# Side-chain replacements in a nanobody directed at truncated hemoglobin GlbN

The target is the group 1 truncated hemoglobin GlbN of *Mycobacterium tuberculosis*.

Target sequence: MGLLSRLRKREPISIYDKIGGHEAIEVVVEDFYVRVLADDQLSAFFSGTNMSRLKGKQVEFFAAALGGPEPYTGAPMKQVHQGRGITMHHFSLVAGHLADALTAAGVPSETITEILGVIAPLAVDVTSGESTTAPV

Starting nanobody, numbered sequentially along the chain: QGQLVESGGGLVQPGGSLRLSCADAGDISRYLYTAWYRQAPGKERELVARIIGDVITDYADFVKGRFTISRDNAKSTLYLQMNSLKPEDTAMYYCARSRSASSGAAYWGQGTRVTVSA

Co-folded model of the target and the binder:
Amino acid sequence: MGLLSRLRKREPISIYDKIGGHEAIEVVVEDFYVRVLADDQLSAFFSGTNMSRLKGKQVEFFAAALGGPEPYTGAPMKQVHQGRGITMHHFSLVAGHLADALTAAGVPSETITEILGVIAPLAVDVTSGESTTAPV
Amino acid sequence: QGQLVESGGGLVQPGGSLRLSCADAGDISRYLYTAWYRQAPGKERELVARIIGDVITDYADFVKGRFTISRDNAKSTLYLQMNSLKPEDTAMYYCARSRSASSGAAYWGQGTRVTVSA
């Protein structure tokens, strides 16, 4: 692929575009954190957190992960989550809240499954030392 | 309206293995949340394992690595591989599907009985 070809190339329709772009992601992230903060198993991780700033970073992250045009400007996922004691059980709860927020926003289940496939590999970066041979 | 049909239960000795299957007559891929529950006599139904989509799994603490949930969308089937079975695993096992993580609208199969006895 030559330089001129790269300059003319347009990205194929991304998951980001399929779900409604930046505005849809803002709605989903807002609803997502309402659900997460209501979950007693997760809410303590956010004690003392500036939620407005966190939502902004999560919109950036989620948009970039789904193929949106905006760069993610935050720290690497592993660095941000290192040492917090996040388990695979916590990750699955978070994934469920994300899936519920996407459902409430009208995203079809096949697209949500695709999104979860994008998110699932992050478990390696987000969970800290608590991978056990036994499920939680 | 799809039916969920569990199979693979039976009588097994402690330490044994069983593989439960749950066939969805419809299309299981239309449901994000699928799970196995169990109910022992006189007890409430309890979650054993769930899978969100076909990739994100979560297990009850009592499973302790002995069980594996999986899902094959092409075959419209949910599985539970159960190893190192104990007498306390004796229960009716149900598969379920739901549109919500909170499972308020869960649809259930008829169940398959697992008996772990010497």
């Amino acid at each position: 692929m030559g330089l001129l070809s790269r300059l003319r190339k347009r990205e194929p329709i991304s998951i980001y575009d399929k779900i409604g772009g930046h505005e849809a992601i803002e709605v989903v992230v807002e609803d997502f954190y309402v659900r997460v903060l209501a979950d007693d198993q997760l809410s303590a991780f956010f004690s003392g957190t500036n939620m407005s700033r966190l939502k902004g970073k999560q919109v950036e992250f989620f948009a970039a992960a789904l193929g949106g045009p905006e760069p993610y400007t935050g720290a690497p996922m592993k660095q941000v989550h290192q040492g917090r004691g996040i388990t695979m059980h916590h990750f699955s709860l978070v994934a469920g809240h994300l899936a519920d927020a996407l459902t409430a926003a009208g995203v079809p289940s096949e697209t949500i499954t695709e999104i979860l496939g994008v998110i699932a590999p992050l478990a390696v970066d987000v969970t800290s030392g608590e991978s056990t041979t036994a499920p939680v | 309206q799809g039916q969920l049909v569990e199979s693979g239960g039976g009588l097994v000795q402690p330490g044994g293995s069983l593989r439960l299957s749950c066939a969805d007559a419809g299309d299981i891929s239309r449901y994000l949340y699928t799970a196995w529950y169990r109910q022992a006599p006189g007890k409430e139904r309890e979650l054993v394992a769930r899978i969100i989509g076909d990739v994100i799994t979560d297990y009850a603490d009592f499973v302790k690595g002995r069980f594996t949930i999986s899902r094959d969308n092409a075959k419209s089937t949910l599985y539970l591989q159960m190893n190192s079975l104990k007498p306390e695993d004796t229960a009716m096992y149900y598969c379920a599907r739901s549109r919500s993580a909170s499972s308020g609208a869960a649809y259930w199969g008829q169940g398959t009985r697992v008996t772990v006895s010497a």

All structures and binding outcomes described here come from computational prediction, and none has been measured.

## The CDR2 polar contacts and the CDR3 flank

The first design changes binder aspartate 58 to histidine in CDR2, and predicted affinity is lower than for the starting nanobody. Asp58 lies against target His89 and Ser92 and hydrogen-bonds to both. Histidine engages only His89 of this pair, although binder Tyr59 gains a hydrogen bond to target Thr133. A compact, negatively charged group may suit this site better than a ring. The starting nanobody remains the template, the best design so far and the basis for the next replacement.

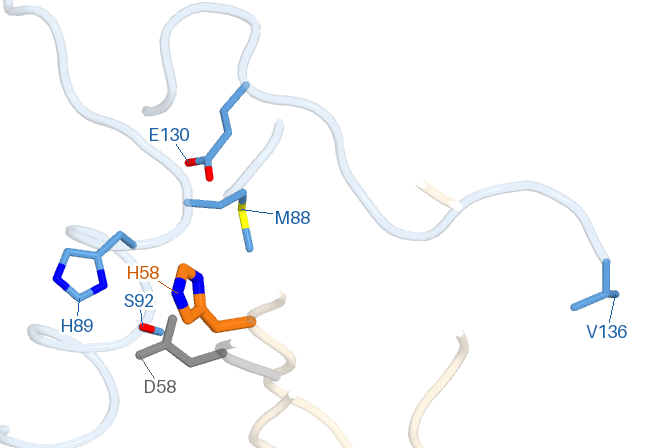
Binder aspartate 58 to histidine, with the old side chain in gray, the new one in orange and target residues, including His89 and Ser92, in blue. Each close-up shows one of several predicted models, with close polar atoms joined by dashes; the text counts only contacts that most of the models share.

Changing binder serine 100 to tyrosine in CDR3 leaves predicted affinity about the same. The serine only grazes target Asp100, whereas the larger tyrosine rests against target Thr103. The nanobody also shifts on the target, and binder Tyr33 loses its hydrogen bond to Asp100. Gains and losses may cancel, and the replacement is not kept.

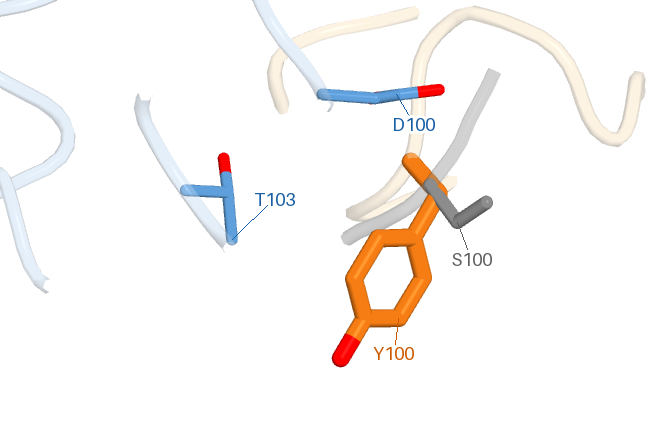
Binder serine 100 to tyrosine, shown with target Asp100 and Thr103.

The replacement of binder aspartate 58 to serine is predicted to weaken binding. The short hydroxyl side chain still hydrogen-bonds to target Ser92 but no longer reaches target His89. Histidine and serine thus preserve opposite halves of the aspartate's interaction, which suggests that neither half is sufficient. The template retains Asp58.

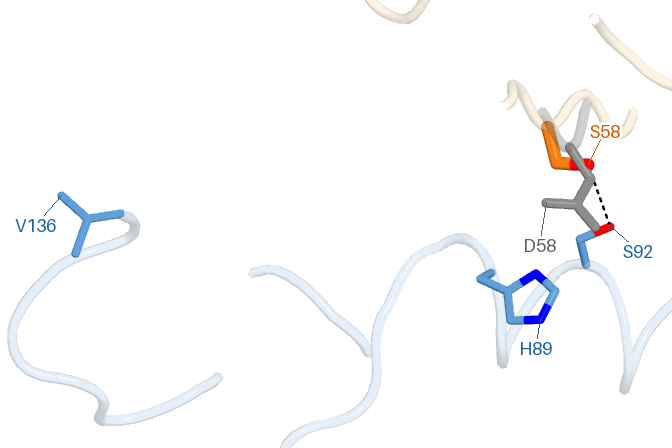
Binder aspartate 58 to serine, shown with target His89, Ser92 and Val136.

A design that changes binder alanine 105 to aspartate in CDR3 has essentially the same predicted affinity as the template. Neither side chain makes lasting contact with the target, so the added charge probably has no partner to attract or repel. Some contacts rearrange elsewhere without net effect, and Ala105 stays.

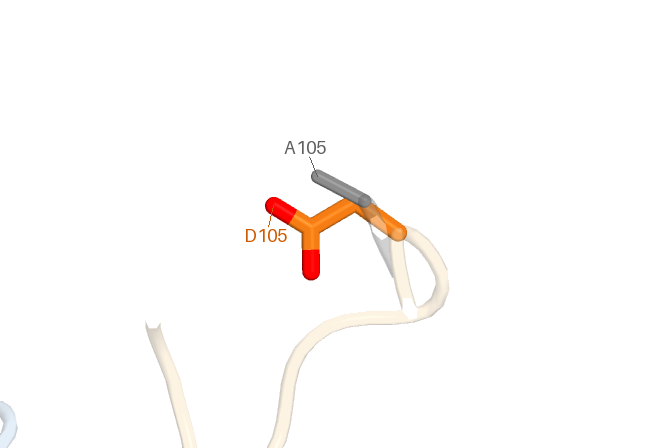
Binder alanine 105 to aspartate, with no target residue near enough to be drawn.

Changing binder aspartate 58 to asparagine together with tyrosine 59 to phenylalanine lowers predicted affinity. Asn58 still lies against target His89 and Ser92, but its hydrogen bonds now go only to the side chain and backbone of His89. Phe59 meets Thr132, Ala134 and Pro135 in the target's tail, where the tyrosine has no steady contact. Losing the negative charge may outweigh this added surface, although the design does not separate the two replacements. Neither is carried forward.

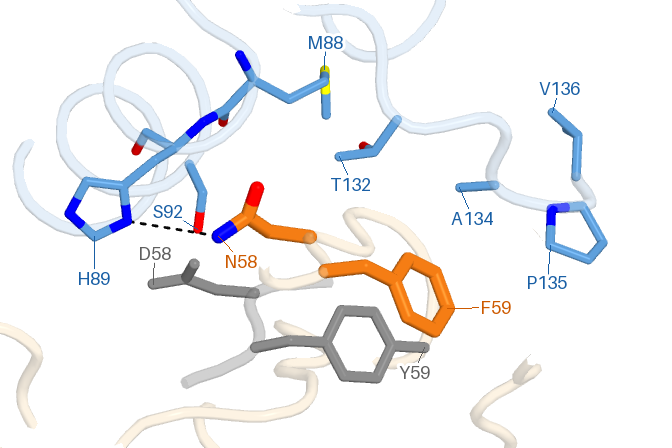
Binder aspartate 58 to asparagine and tyrosine 59 to phenylalanine, shown with target His89, Ser92, Thr132, Ala134 and Pro135.

## CDR1 and CDR2 against the target helices

In CDR1, changing binder tyrosine 33 to arginine is predicted to weaken binding. Tyr33 hydrogen-bonds to the backbone of target Gly96 and to target Asp100. Arginine forms a salt bridge with Asp100 but gives up the backbone bond, and CDR2 loses some nonpolar contact with target Leu116 and Ala120. The rigid tyrosine appears to fit this helix better than a flexible side chain of complementary charge, and it stays in the template.

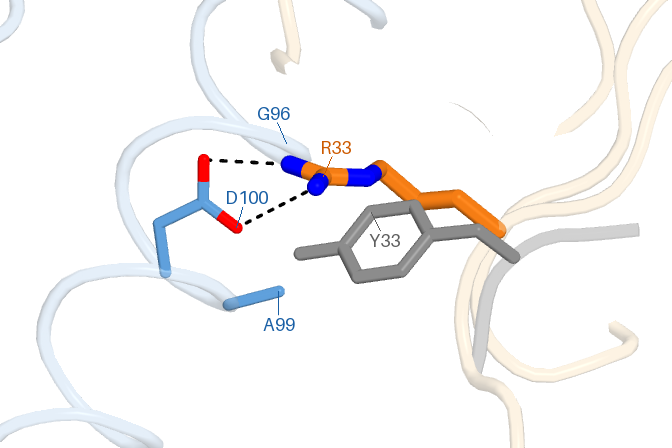
Binder tyrosine 33 to arginine, shown with target Gly96, Ala99 and Asp100.

The next design pairs binder aspartate 58 to asparagine with tyrosine 59 to serine, and its predicted affinity is lower. Asn58 again bonds to target His89 and not to target Ser92, while Ser59, like the tyrosine, has no steady partner. The decline with either a large or a small residue at position 59 points to Asn58 as the likely cause, though it is not tested alone. The template is unchanged.

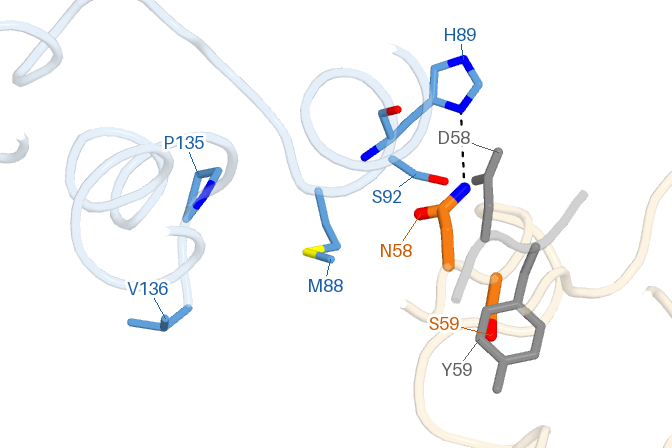
Binder aspartate 58 to asparagine and tyrosine 59 to serine, shown with target Met88, His89, Ser92 and Pro135.

With binder leucine 32 changed to proline in CDR1, predicted affinity is far lower. Both residues touch target Ile112, so the local contact does not explain so large an effect. Proline restricts the backbone and lacks an amide hydrogen, which may distort the loop. Binder Ile52 and Val55 also lose contact with target Leu116, consistent with a disturbance that spreads beyond CDR1. The replacement is discarded.

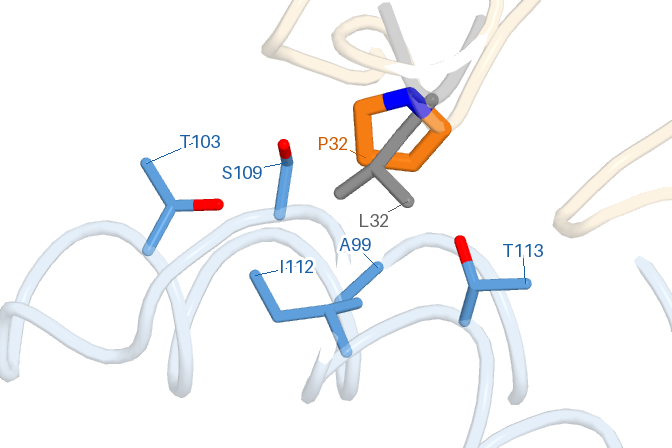
Binder leucine 32 to proline, shown with target Ala99, Thr103, Ser109 and Ile112.

## CDR3 near target Asp100 and the CDR2 surface

Changing binder alanine 101 to serine in CDR3 is predicted to strengthen binding. Alanine can hydrogen-bond to target Asp100 only through its backbone, whereas serine does so with its side chain. No other contact changes, so the gain probably comes from placing a small donor beside a carboxylate that is already within reach. This design becomes the template.

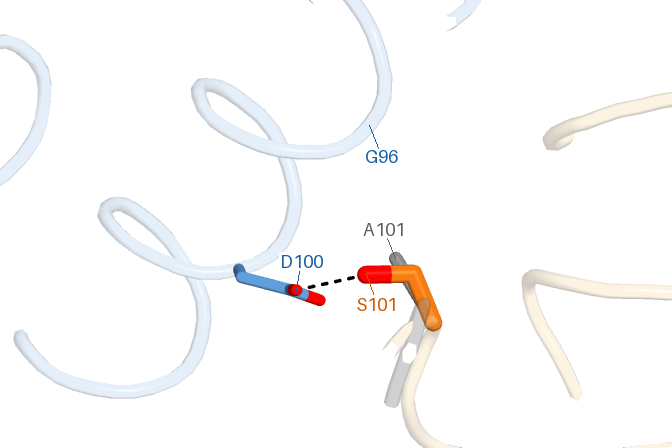
Binder alanine 101 to serine, shown with target Gly96 and Asp100.

On the Ser101 template, changing binder valine 55 to tyrosine in CDR2 makes little difference to predicted affinity. Valine touches target Leu116 and Ala120, while the ring lies along Thr113, Leu116 and Gly117 of the same helix. Binder Ile52 meanwhile loses contact with target Ala95 and Leu116. The extra bulk seems to redistribute packing without improving it, and the tyrosine is not kept.

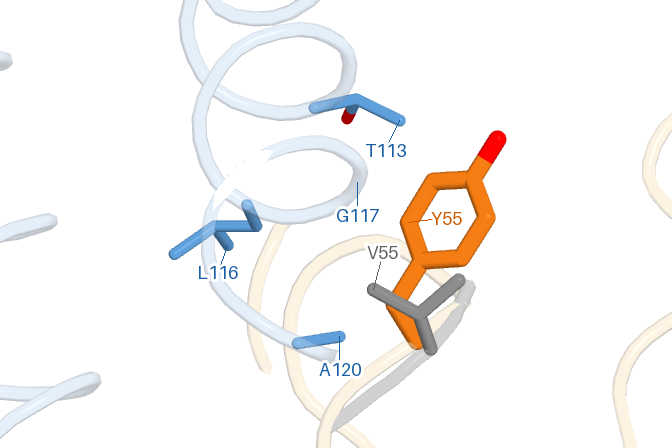
Binder valine 55 to tyrosine, shown with target Thr113, Leu116, Gly117 and Ala120.

A change from binder serine 100 to histidine leaves predicted affinity about level. The serine brushes target Asp100, and histidine is similarly marginal against target Asp100 and Thr103. As with tyrosine, a larger side chain brings no net benefit at what appears to be the rim of the interface. The template stays as it is.

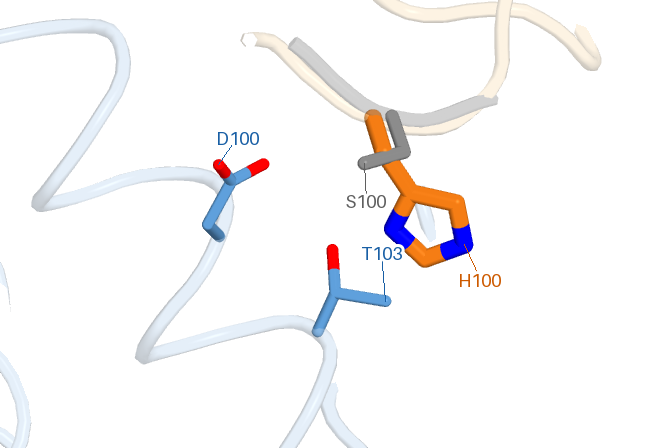
Binder serine 100 to histidine, shown with target Asp100 and Thr103.

The design that changes binder arginine 50 to threonine in CDR2 is predicted to bind about as well as the template. Arg50 hydrogen-bonds to the backbone and side chain of target Ser92, while the shorter threonine makes no steady contact. Binder Asp58 also loses its bond to Ser92. Either these bonds contribute little by themselves, or new contacts from binder Tyr59 and Thr68 to target Pro135 compensate. Arg50 is retained.

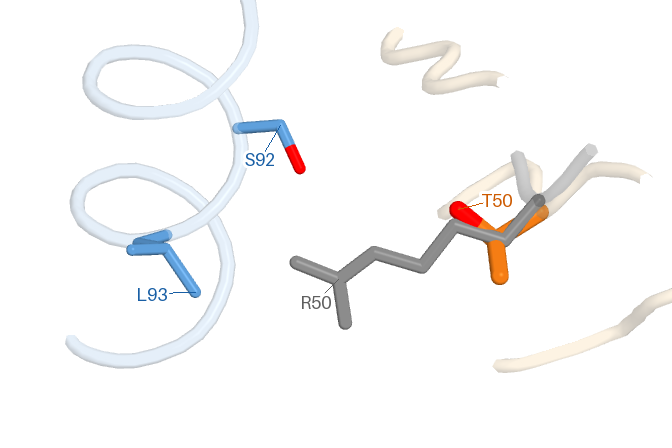
Binder arginine 50 to threonine, shown with target Ser92 and Leu93.

When the change from binder aspartate 58 to histidine is made on the Ser101 template, it is predicted to weaken binding greatly. Histidine lies against target His89 and Ser92 but hydrogen-bonds only to His89. Other CDR2 contacts also lapse, including those of Ile52 with target Ala95 and of Val55 with target Ala120. Covering the same target residues does not appear to substitute for the aspartate's charge and shape, and Asp58 stays.

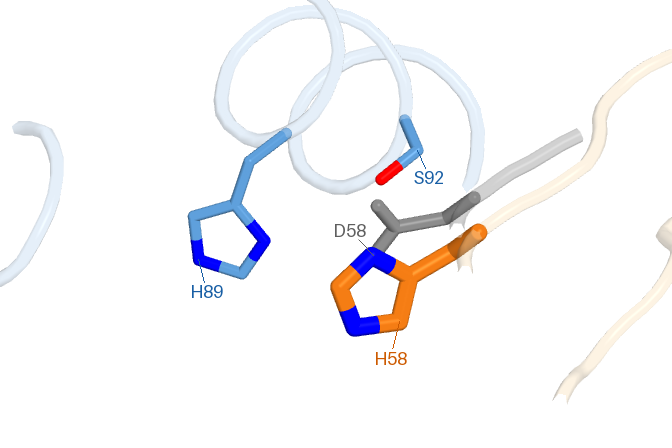
Binder aspartate 58 to histidine, shown with target His89 and Ser92.

Shortening binder isoleucine 52 to valine in CDR2 lowers predicted affinity. Isoleucine spans target Ala95 and Leu116, whereas valine, smaller by a methylene group, only skims them. The longer side chain is probably needed to fill this nonpolar space between the helices, and the template keeps it.

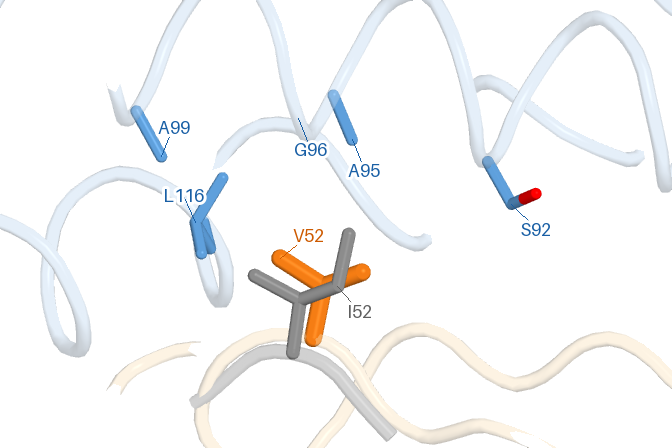
Binder isoleucine 52 to valine, shown with target Ser92, Ala95, Gly96 and Leu116.

## The helical surface from target Ala99 to Ala120

Changing binder leucine 32 to phenylalanine is predicted to weaken binding. In this template leucine touches target Ser109 and Ile112, while the ring reaches Ala99, Ile112 and Leu116. Binder Ile52 in turn loses its contacts with target Ala95 and Leu116. The bulkier residue may compete with CDR2 for the same patch, and it is not carried forward.

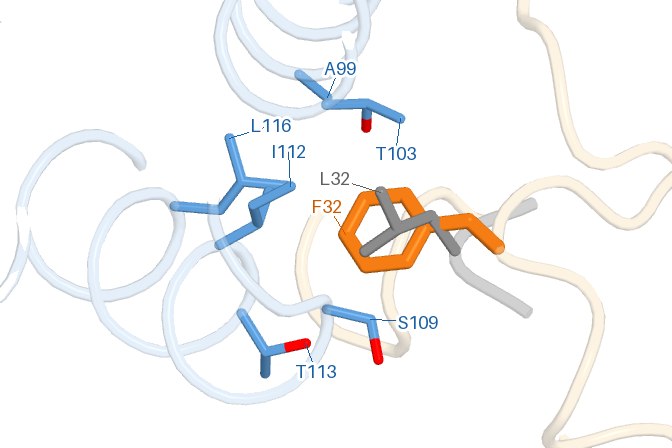
Binder leucine 32 to phenylalanine, shown with target Ala99, Ser109, Ile112 and Leu116.

A design combining binder leucine 32 to asparagine with serine 100 to threonine has higher predicted affinity. Asn32 keeps the contact with target Ile112, exchanges Ser109 for Ala99 and adds a hydrogen bond to target Thr103. Thr100, like the serine, stays peripheral, only grazing target Asp100 and Thr103. Binder Tyr33 settles against Asp100, although binder Ile52 loses target Leu116. The new bond from a side chain close to leucine in size is a plausible source of the gain, but neither replacement is tested alone. Both enter the template.

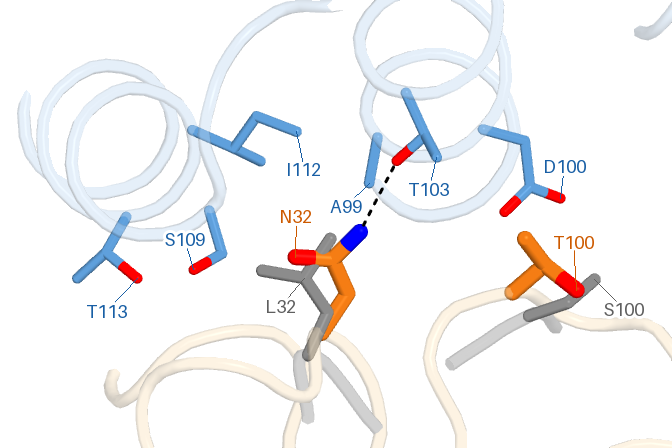
Binder leucine 32 to asparagine and serine 100 to threonine, shown with target Ala99, Asp100, Thr103 and Ile112.

Changing binder valine 55 to serine is predicted to strengthen binding slightly. Valine rests against target Ala120, whereas serine makes only glancing contact with target Leu116, Gly117 and Ala120. Binder Ile52 regains its contact with Leu116, so the smaller neighbor may help indirectly by giving it room. The replacement is kept.

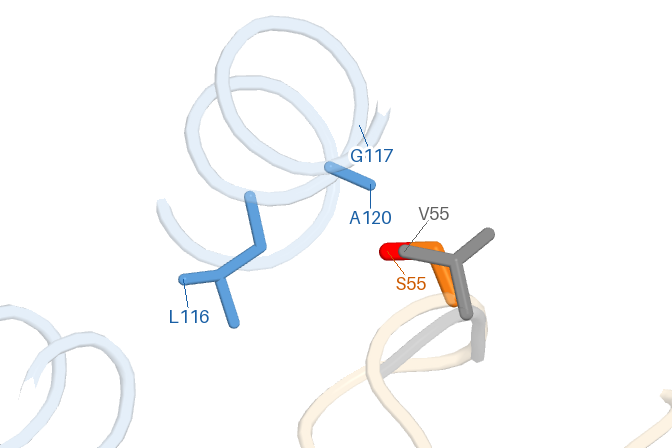
Binder valine 55 to serine, shown with target Leu116, Gly117 and Ala120.

## The interface as a whole

The best design overall carries leucine 32 to asparagine, valine 55 to serine, serine 100 to threonine and alanine 101 to serine. Its predicted affinity is far higher than that of the starting nanobody, and its interface is modelled with confidence.

Final sequence: QGQLVESGGGLVQPGGSLRLSCADAGDISRYNYTAWYRQAPGKERELVARIIGDSITDYADFVKGRFTISRDNAKSTLYLQMNSLKPEDTAMYYCARSRTSSSGAAYWGQGTRVTVSA

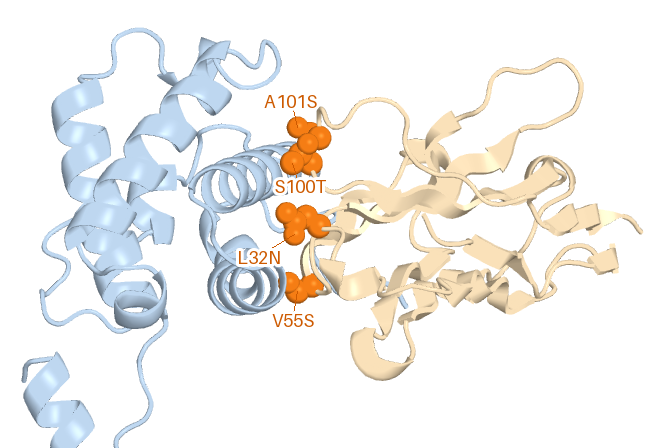
The whole final complex, with the target in pale blue, the binder in pale orange and the side chains that differ from the start as orange spheres.

The predictions favor a binder that covers the nonpolar patch between the GlbN helices and surrounds it with closely fitted hydrogen bonds. Binder Ile52 meets target Ala95 and Leu116 and appears to need its full length. Binder Ile56, which is never varied, lies against target Phe91, Ser92, Ala95, Leu116 and Ala120.

Around this patch, the favored binder residues are aspartate at 58 facing target His89 and Ser92, tyrosine at 33 facing target Gly96 and Asp100, and serine at 101 donating to the same Asp100. Asparagine at binder position 32, which reaches target Thr103, is favored in combination with threonine at 100. A small serine is slightly preferred at binder position 55, while the single replacements at 50, 100 and 105 make little difference.

The predictions argue against removing the binder's carboxylate at 58, exchanging Tyr33 for arginine, shortening Ile52, or placing proline or phenylalanine at 32. None of the added rings raises predicted affinity, even where it touches more of the target, and the gains all come with small polar side chains.